# Substitutions in a minibinder against a bacterial LuxR family regulator

## Sequences and site

Target, a LuxR family transcriptional regulator: MQNFSYNVCVTDTLLKTKLYIPPLRPNLVPRPRLIVRLNQGLQLAYKLTLVSAPAGFGKTTLVSEWVAGCKRPIAWLSLDESDNDPSQFLTYFVAALQTIDTDIGAGMLSLLQSLQRLSAELFLTSLINEVAEIPQEFILVLDDYHLIEVRPIHNALTFLLDHLPPQMHLAITSRSDPPLPLARLRVGTS

Starting binder, 63 residues: MRRRRRKILVLQFEEVRDENGKIRYVPGIVAVDEDDEEEDEEEEEEEARRVARRFFSLLRGRR

The two are predicted to dock like this:
């Protein structure tokens, strides 16, 4: 008779490698001027970074190089197509934050496991309030956000941005213009 | 000439609160590429804006 695991923690079923910062390859062409510009944004207390380029151009590598030199703690989430499920996205989102502080979101993960209909806004409100109690600024990276195609997740991230806790710097890599409420660049002289 | 001509767009947004407390994210840093031979900062910024126009519809709103 086979043993059945009755007591599986939700985070124990996750692909933990999605939370690891990708290692830098030894033959990478460094981008020191972009790193200086990224660090200027942190010095100016900017809260959101978007790194965009086509596939294979080095977006993830640039962000990995950048955060390897940062003194702030880093929370990393490598997104994939299976994260188009809102419950899975939020579970991984909390798991990434737990790499900063293991207690973050523990109660909210329990409610998510009970499978009862927390709105993303209620979930994020509780999580934002917990993050606002963290004494140290950190960077959360959402890598490959272009793979997210579902509106409920874009709405959740929009809610987060509307109420971003002051400790969080959000960095997003994407192959496309993400459907988030970002002001457009002004058109210069044509 | 491989990958040395691959441009990456970096946008960093300032969080700006209006009179009603509503948060808006306005681009404060616009950067592209690492070309140590760039002539000056104005040319670099114009190049970044040109790349942004080509890679994304951020300037024109096209989707």
């Amino acid at each position: 008779m086979q043993n059945f695991s009755y007591n599986v923690c939700v985070t124990d079923t996750l692909l933990k490698t999605k939370l690891y910062i990708p290692p830098l390859r030894p033959n990478l062409v460094p981008r020191p001027r972009l790193i200086v510009r990224l660090n200027q944004g942190l010095q100016l207390a900017y809260k959101l970074t978007l790194v965009s380029a086509p596939a294979g151009f080095g977006k993830t590598t640039l962000v990995s190089e950048w955060v390897a030199g940062c003194k702030r703690p880093i929370a990393w989430l490598s997104l994939d197509e299976s994260d188009n499920d809102p419950s899975q996205f939020l579970t991984y989102f909390v798991a990434a934050l737990q790499t900063i502080d293991t207690d973050i979101g523990a109660g909210m993960l329990s409610l998510l496991q009970s499978l009862q209909r927390l709105s993303a806004e209620l979930f994020l409100t509780s999580l934002i309030n917990e993050v606002a109690e963290i004494p140290q600024e950190f960077i959360l990276v959402l890598d490959d956000y272009h793979l997210i195609e579902v509106r409920p997740i874009h709405n959740a991230l929009t809610f987060l941005l509307d109420h971003l806790p002051p400790q969080m710097h959000l960095a997003i890599t994407s192959r496309s213009d993400p459907p988030l409420p970002l002001a457009r660049l002004r058109v210069g002289t044509s | 000439m491989r990958r040395r001509r691959r441009k990456i767009l970096v946008l960093q947004f300032e969080e700006v609160r209006d009179e009603n407390g509503k948060i808006r994210y306005v681009p404060g840093i616009v950067a592209v590429d690492e070309d140590d031979e760039e002539e000056d900062e104005e040319e670099e910024e114009e190049e970044a804006r040109r790349v942004a126009r080509r890679f994304f519809s951020l300037l024109r709103g096209r989707r």

The binder's first strand (Ile8 to Glu14) paired through backbone hydrogen bonds with the target strand running from Lys47 to Ser52. Its second strand reached target Arg37, Leu161 and Ala183, and its helix touched target Arg33, Pro54 and Leu185.

All structures and outcomes here were predicted by computation, and none was measured. Each design was built on the baseline, the best sequence to that point, and its substitutions were kept only if it ranked higher.

## The strands and flanking charges

As a result of P27H, E34K and F55I, predicted affinity fell sharply. The binder shifted: His27 lacked the proline's packing against target Ala183 and Leu185, and Ile55 lacked the phenylalanine's against target Ala53 and Pro54. Lys34 still touched target Arg33. Lost nonpolar contact was a plausible cause, though no substitution was isolated.

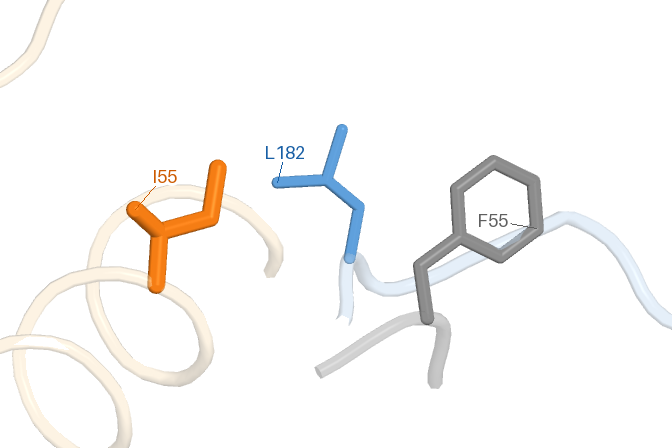
F55I near target Leu182, with the old binder laid onto the new pose; old side chains are gray, new ones orange and target residues blue. Only one of the repeated predictions is pictured each time, with dashes for its possible hydrogen bonds; the discussion ignores those that don't recur across predictions.

L9K, F13T and E14Y rendered the binder much less potent at binding the target in the model. Strand pairing survived a shift in pose, and Tyr14 still met target Tyr46. However, Lys9 no longer packed against target Ser52, and the small, polar Thr13 gave up target Leu48 and Leu182. Backbone pairing alone was apparently insufficient.

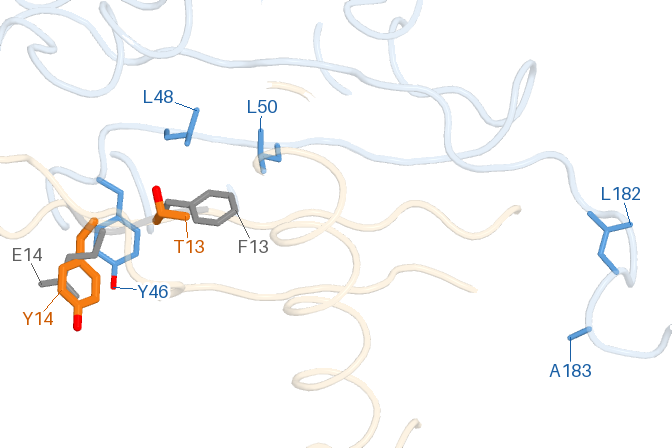
F13T and E14Y with target Tyr46, Leu48, Leu50, Leu182 and Ala183.

Relative to the baseline, the design with D33Y and R63L was predicted to bind about the same. Tyr33 lay against target Arg31 and Leu34, which the aspartate had only grazed. The pose moved, and binder Ile8 and Val10 lost their respective contacts with those residues, perhaps cancelling any gain. Position 63 stayed clear of the target.

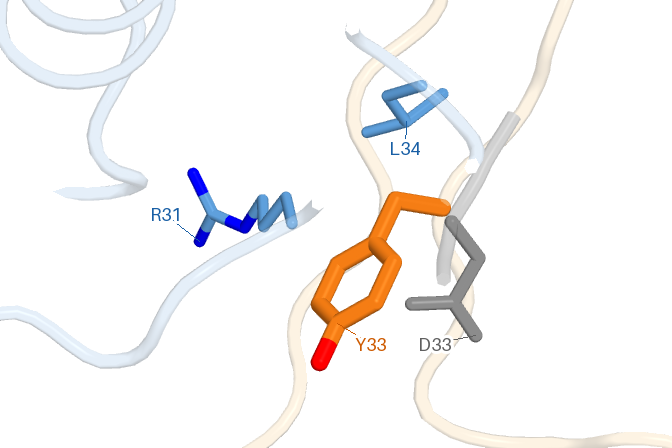
D33Y with target Arg31 and Leu34.

With F13Y and E34Y, computed affinity held. Tyr13 preserved the backbone bonds and the packing against target Leu48 and Leu182, suggesting that either aromatic ring served. Tyr34 lost the glutamate's contact with target Arg33 at no evident cost.

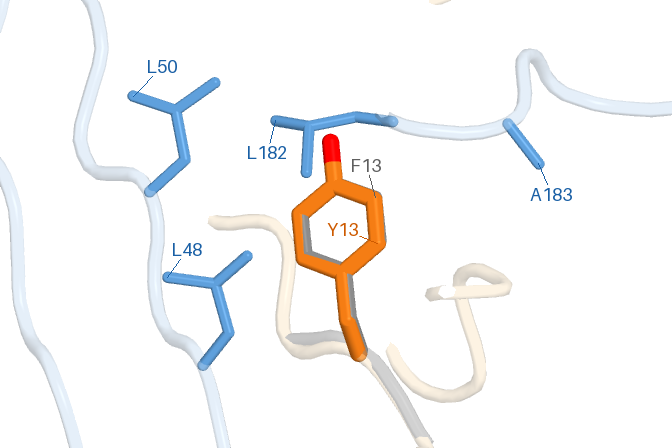
F13Y with target Leu48, Leu50, Leu182 and Ala183.

E38A and E44S left the binder's predicted potency essentially unchanged. Glu38 had only brushed target Arg33, but Glu44 had formed salt bridges with target Arg33 and Arg37, and neither replacement engaged the target. Such ion pairs may contribute little when water competes for the charges.

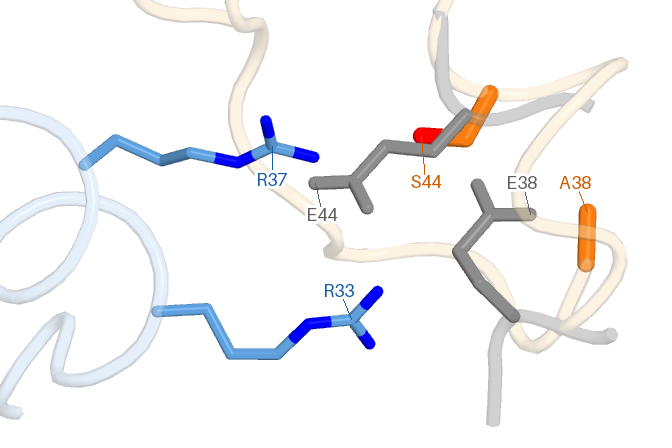
E44S and E38A with target Arg33 and Arg37.

## The first strand and its preceding loop

Compared with the baseline, R6T, L11F and E34D gave weaker predicted binding. Thr6 lacked the arginine's hydrogen bonds to target Arg31 and Gly56 and its packing against target Phe57, while Asp34 lost target Arg33. Phe11 retained the leucine's contacts with target Leu50. The lost loop contacts may have mattered, but the effects could not be separated.

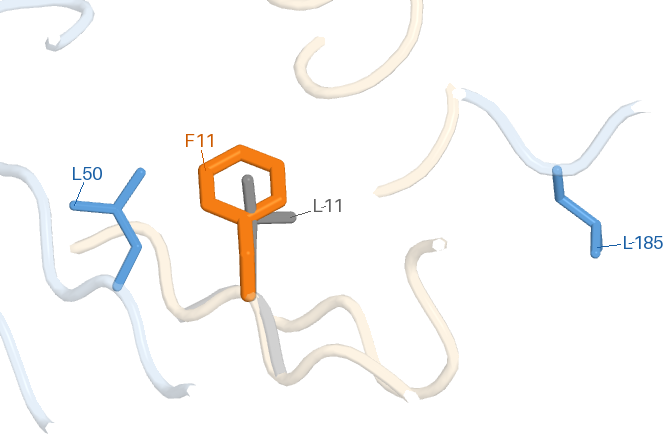
L11F with target Leu50 and Leu185.

Following R6I, L11S and V26T, modelled affinity dropped steeply. Ile6 lost the arginine's hydrogen bonds and only skimmed target Phe57. Ser11 kept its backbone bond to target Leu50 but not the packing, and serine is a poor partner for a nonpolar strand face. Closer contact between Thr26 and target Ala183 did not compensate.

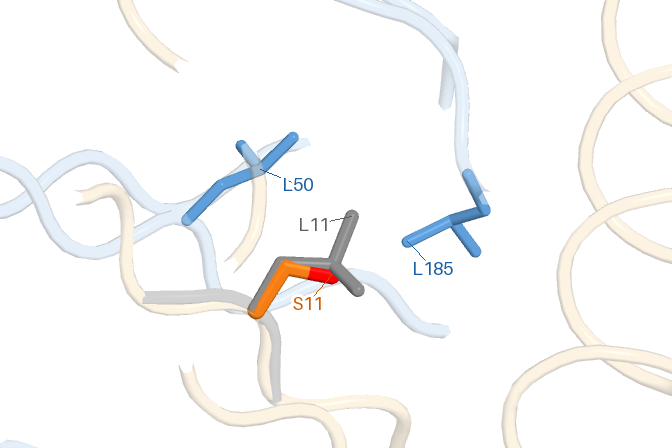
L11S with target Leu50 and Leu185.

L9Y and L11I made the binder more potent in the prediction, and this design became the baseline. Tyr9 and Ile11 kept their backbone bonds to target Ser52 and Leu50, respectively, but lost the leucines' packing, so local contacts did not explain the gain. Both residue types favor strands, and the benefit may have come from the accompanying change in pose. Binder Phe55 now lay against target Leu50 and Ile172, and binder Leu58 made a backbone hydrogen bond to target Arg151, while binder Arg6 lost its hydrogen bonds.

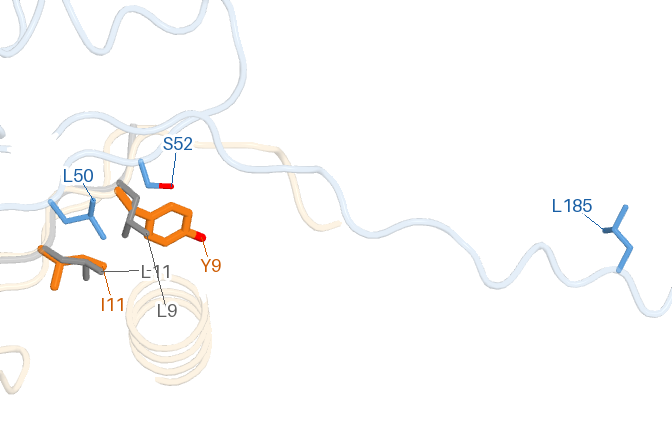
L11I and L9Y with target Leu50, Ser52 and Leu185.

Relative to this baseline, I8Y and F13A gave far poorer predicted binding. Ile8 had touched target Arg31, Ala53 and Phe57; Tyr8 gave up Arg31 but added Leu34, Gly58, Leu62 and a hydrogen bond to the Phe57 backbone. Ala13 kept target Leu48 but lost Leu50. As with Thr13, removing the ring was a likely cause, although the bulkier Tyr8 could have contributed.

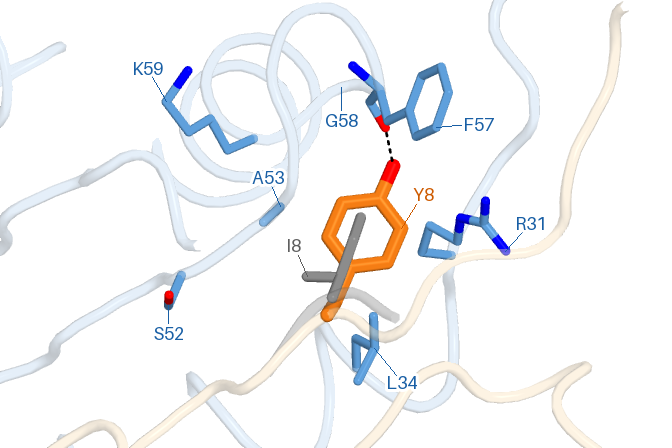
I8Y with target Arg31, Leu34, Ala53, Phe57 and Gly58.

## The helix and second strand

As a result of E15F, Y25F and F55L, computed affinity decreased greatly. Phe15 kept target Lys47 and added Leu164. Phe25 still packed against target Leu48 and Leu161 but, lacking a hydroxyl, lost the hydrogen bond to the Leu161 backbone. Leu55 retained target Leu50 and Tyr145 but not Ile172. Either loss could have been responsible.

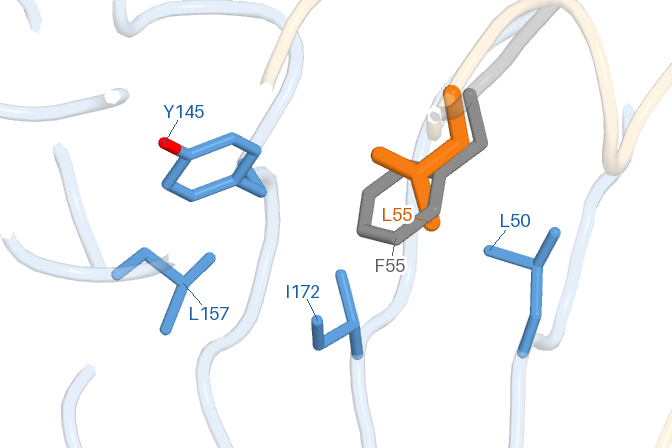
F55L with target Leu50, Tyr145, Leu157 and Ile172.

V32L, E34K and F56H rendered the binder less potent in the model. Leu32 gained a backbone hydrogen bond to target Arg33, and position 34 remained out of contact. His56 lost the phenylalanine's packing against target Leu48, and its polar ring may have suited that nonpolar surface poorly.

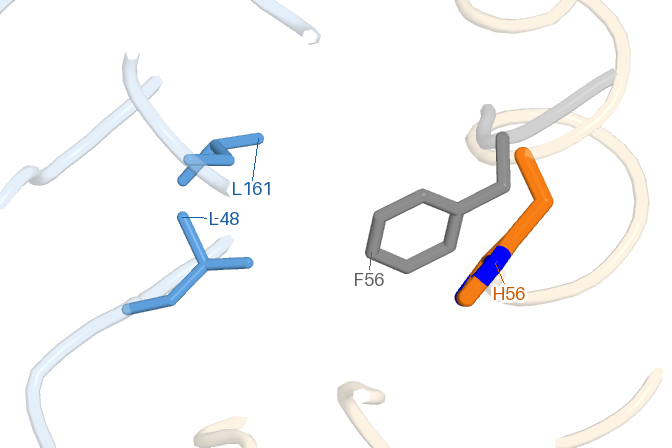
F56H with target Leu48 and Leu161.

Against the baseline, D33S and L59V were predicted to make little difference to binding. Ser33 lost the aspartate's salt bridge with target Arg31 and most of its contact with target Leu34. Val59 exchanged packing against target His154 for Thr158, while keeping Tyr145, Leu157 and the backbone bonds to Arg151 and Thr158. A somewhat smaller nonpolar side chain seemed adequate there.

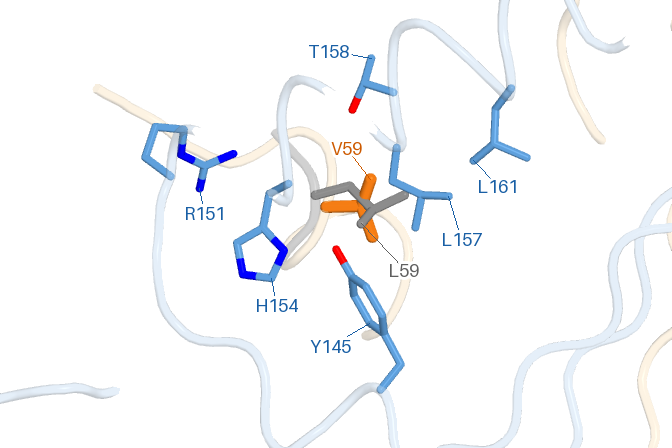
L59V with target Tyr145, Arg151, His154, Leu157 and Thr158.

With A31N and F55I, predicted affinity declined markedly. Asn31 added target Leu34 to the alanine's contact with target Arg37, whereas Ile55 kept target Leu50 but lost Tyr145 and Ile172. Every design replacing Phe55 had fared much worse, suggesting a need for the ring's reach, though each carried other substitutions.

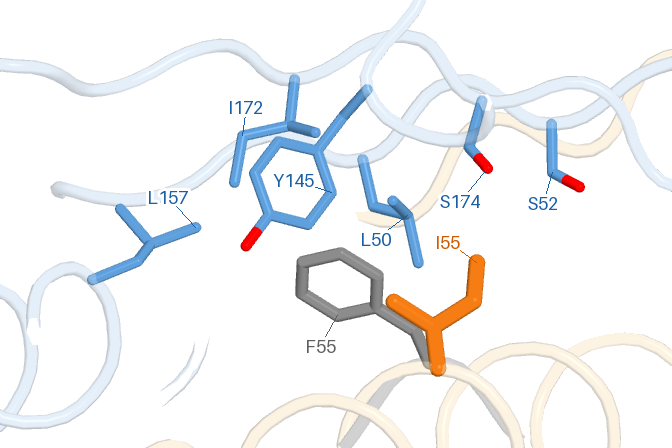
F55I with target Leu50, Tyr145, Leu157 and Ile172.

R6L, Q12A and V30I increased the binder's predicted potency, and all three entered the baseline. Leu6 packed against target Pro54 and Phe57 as the arginine had, but without a charge. Ala12 gave up the glutamine's packing and hydrogen bonds with target Leu38 and Thr49. Ile30 formed a backbone hydrogen bond to target Arg37, which the valine had scarcely reached. Removing a partly buried polar group at position 12 may have helped, but no single substitution could be credited.

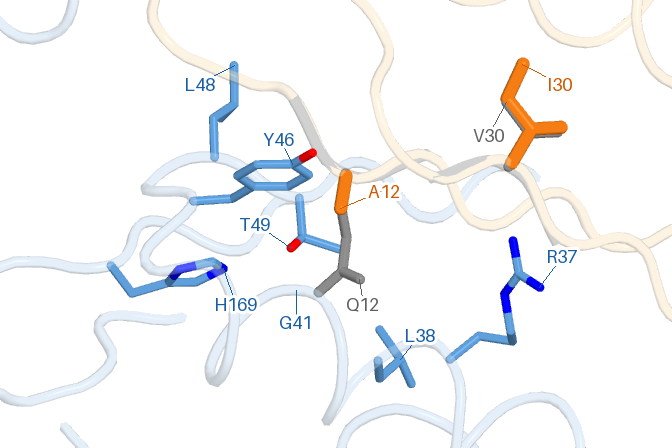
Q12A and V30I with target Arg37, Leu38, Gly41, Tyr46 and Thr49.

## The strand ends, loops and helix

Relative to the baseline, the design with Y9Q, E15K and L59A was predicted to bind far worse. It could not be placed reliably on the target, so its contacts were unknown. Tyr9 had paired with target Ser52, Glu15 had touched target Lys47, and Leu59 had packed against target Tyr145, His154 and Leu157. Lys15 might have repelled Lys47, and Ala59 might have been too small for its patch.

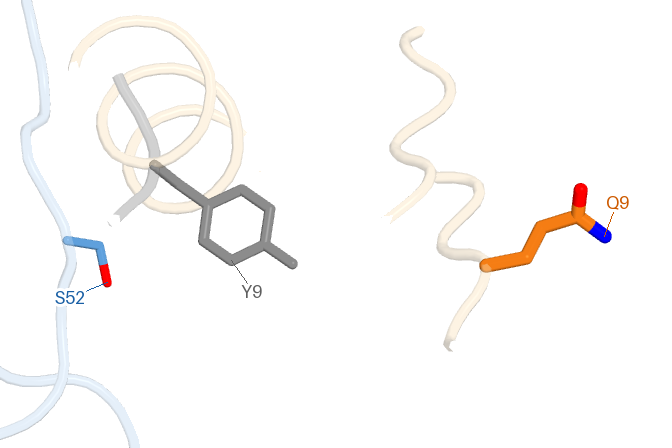
Y9Q near target Ser52, with the variant laid onto the earlier design's pose.

After K7R and F56M, modelled affinity held. Arg7, like the lysine, only skirted target Ser52 to Pro54 and Phe57. Met56 made weaker contact with target Leu48 than the phenylalanine had. Since His56 had also lost this packing, nonpolar character may have mattered more than close contact.

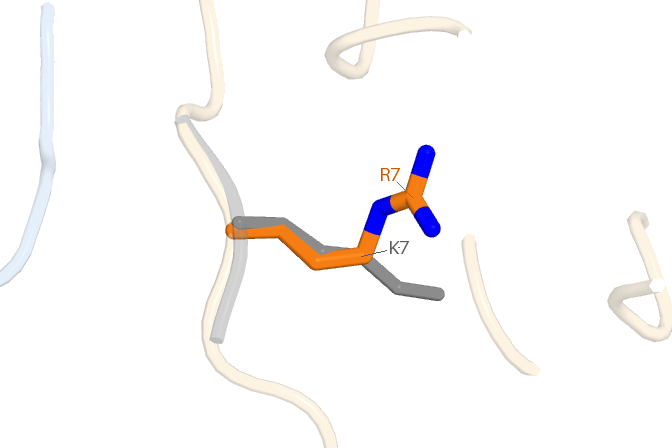
K7R, with no target residue close enough to be drawn.

R24V and F56M rendered the binder neither more nor less potent in the prediction. Neither arginine nor valine at position 24 engaged the target, and Met56 again only brushed target Leu48, supporting the view that this ring was dispensable.

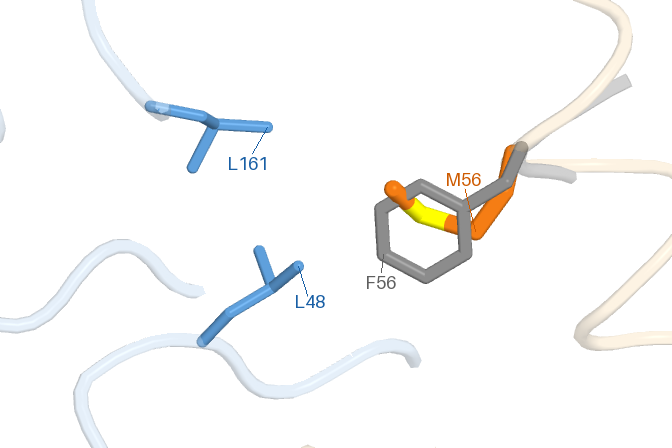
F56M with target Leu48 and Leu161.

Compared with the baseline, K7R and R63Q gave similar predicted binding. Position 7 kept its charge and its marginal contacts, and position 63 remained away from the target.

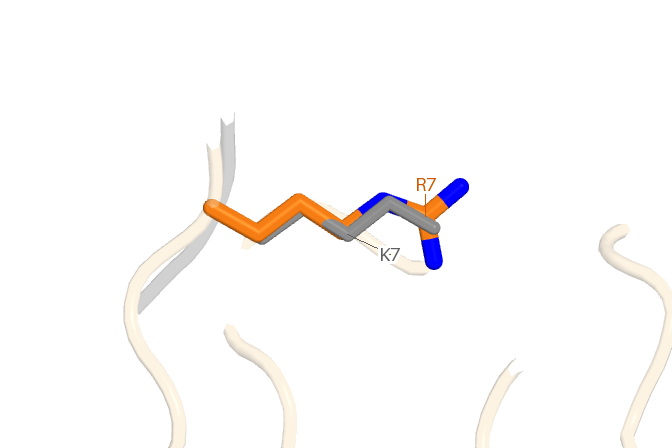
K7R, drawn without target residues because none is near enough.

## What the target wants from a binder

The best design carried R6L, L9Y, L11I, Q12A and V30I. It was predicted to bind far better than the starting binder, with a confidently modelled interface.

Final binder: MRRRRLKIYVIAFEEVRDENGKIRYVPGIIAVDEDDEEEDEEEEEEEARRVARRFFSLLRGRR

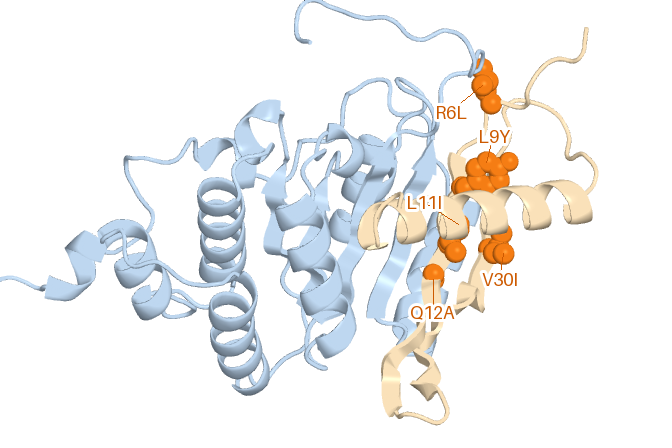
The final complex, with the target pale blue, the binder pale orange and side chains that differ from the start as orange spheres.

The predictions favored a binder strand paired with target Leu48, Leu50 and Ser52 and supported by nonpolar packing. Along it, they favored Ile8 and Val10 against target Leu34 and its neighbors, strand-forming Tyr9 and Ile11, and an aromatic ring at position 13. Leu6, Ala12 and Ile30 were favored as a set. On the second strand, Tyr25 supplied packing and a hydrogen bond at target Leu161, while Ile29 to Ala31 lay along target Arg37. In the helix, the predictions favored phenylalanine at 55 against target Leu50, Tyr145 and Ile172, a nonpolar residue at 56, and leucine or valine at 59.

They disfavored designs with small residues at 13, serine at 11, lysine or glutamine at 9, aliphatic residues at 55, histidine at 56 or alanine at 59, although each was tested alongside other substitutions. Positions 7, 24 and 63 tolerated the changes tried, and the salt bridges from binder Asp33 and Glu44 appeared dispensable.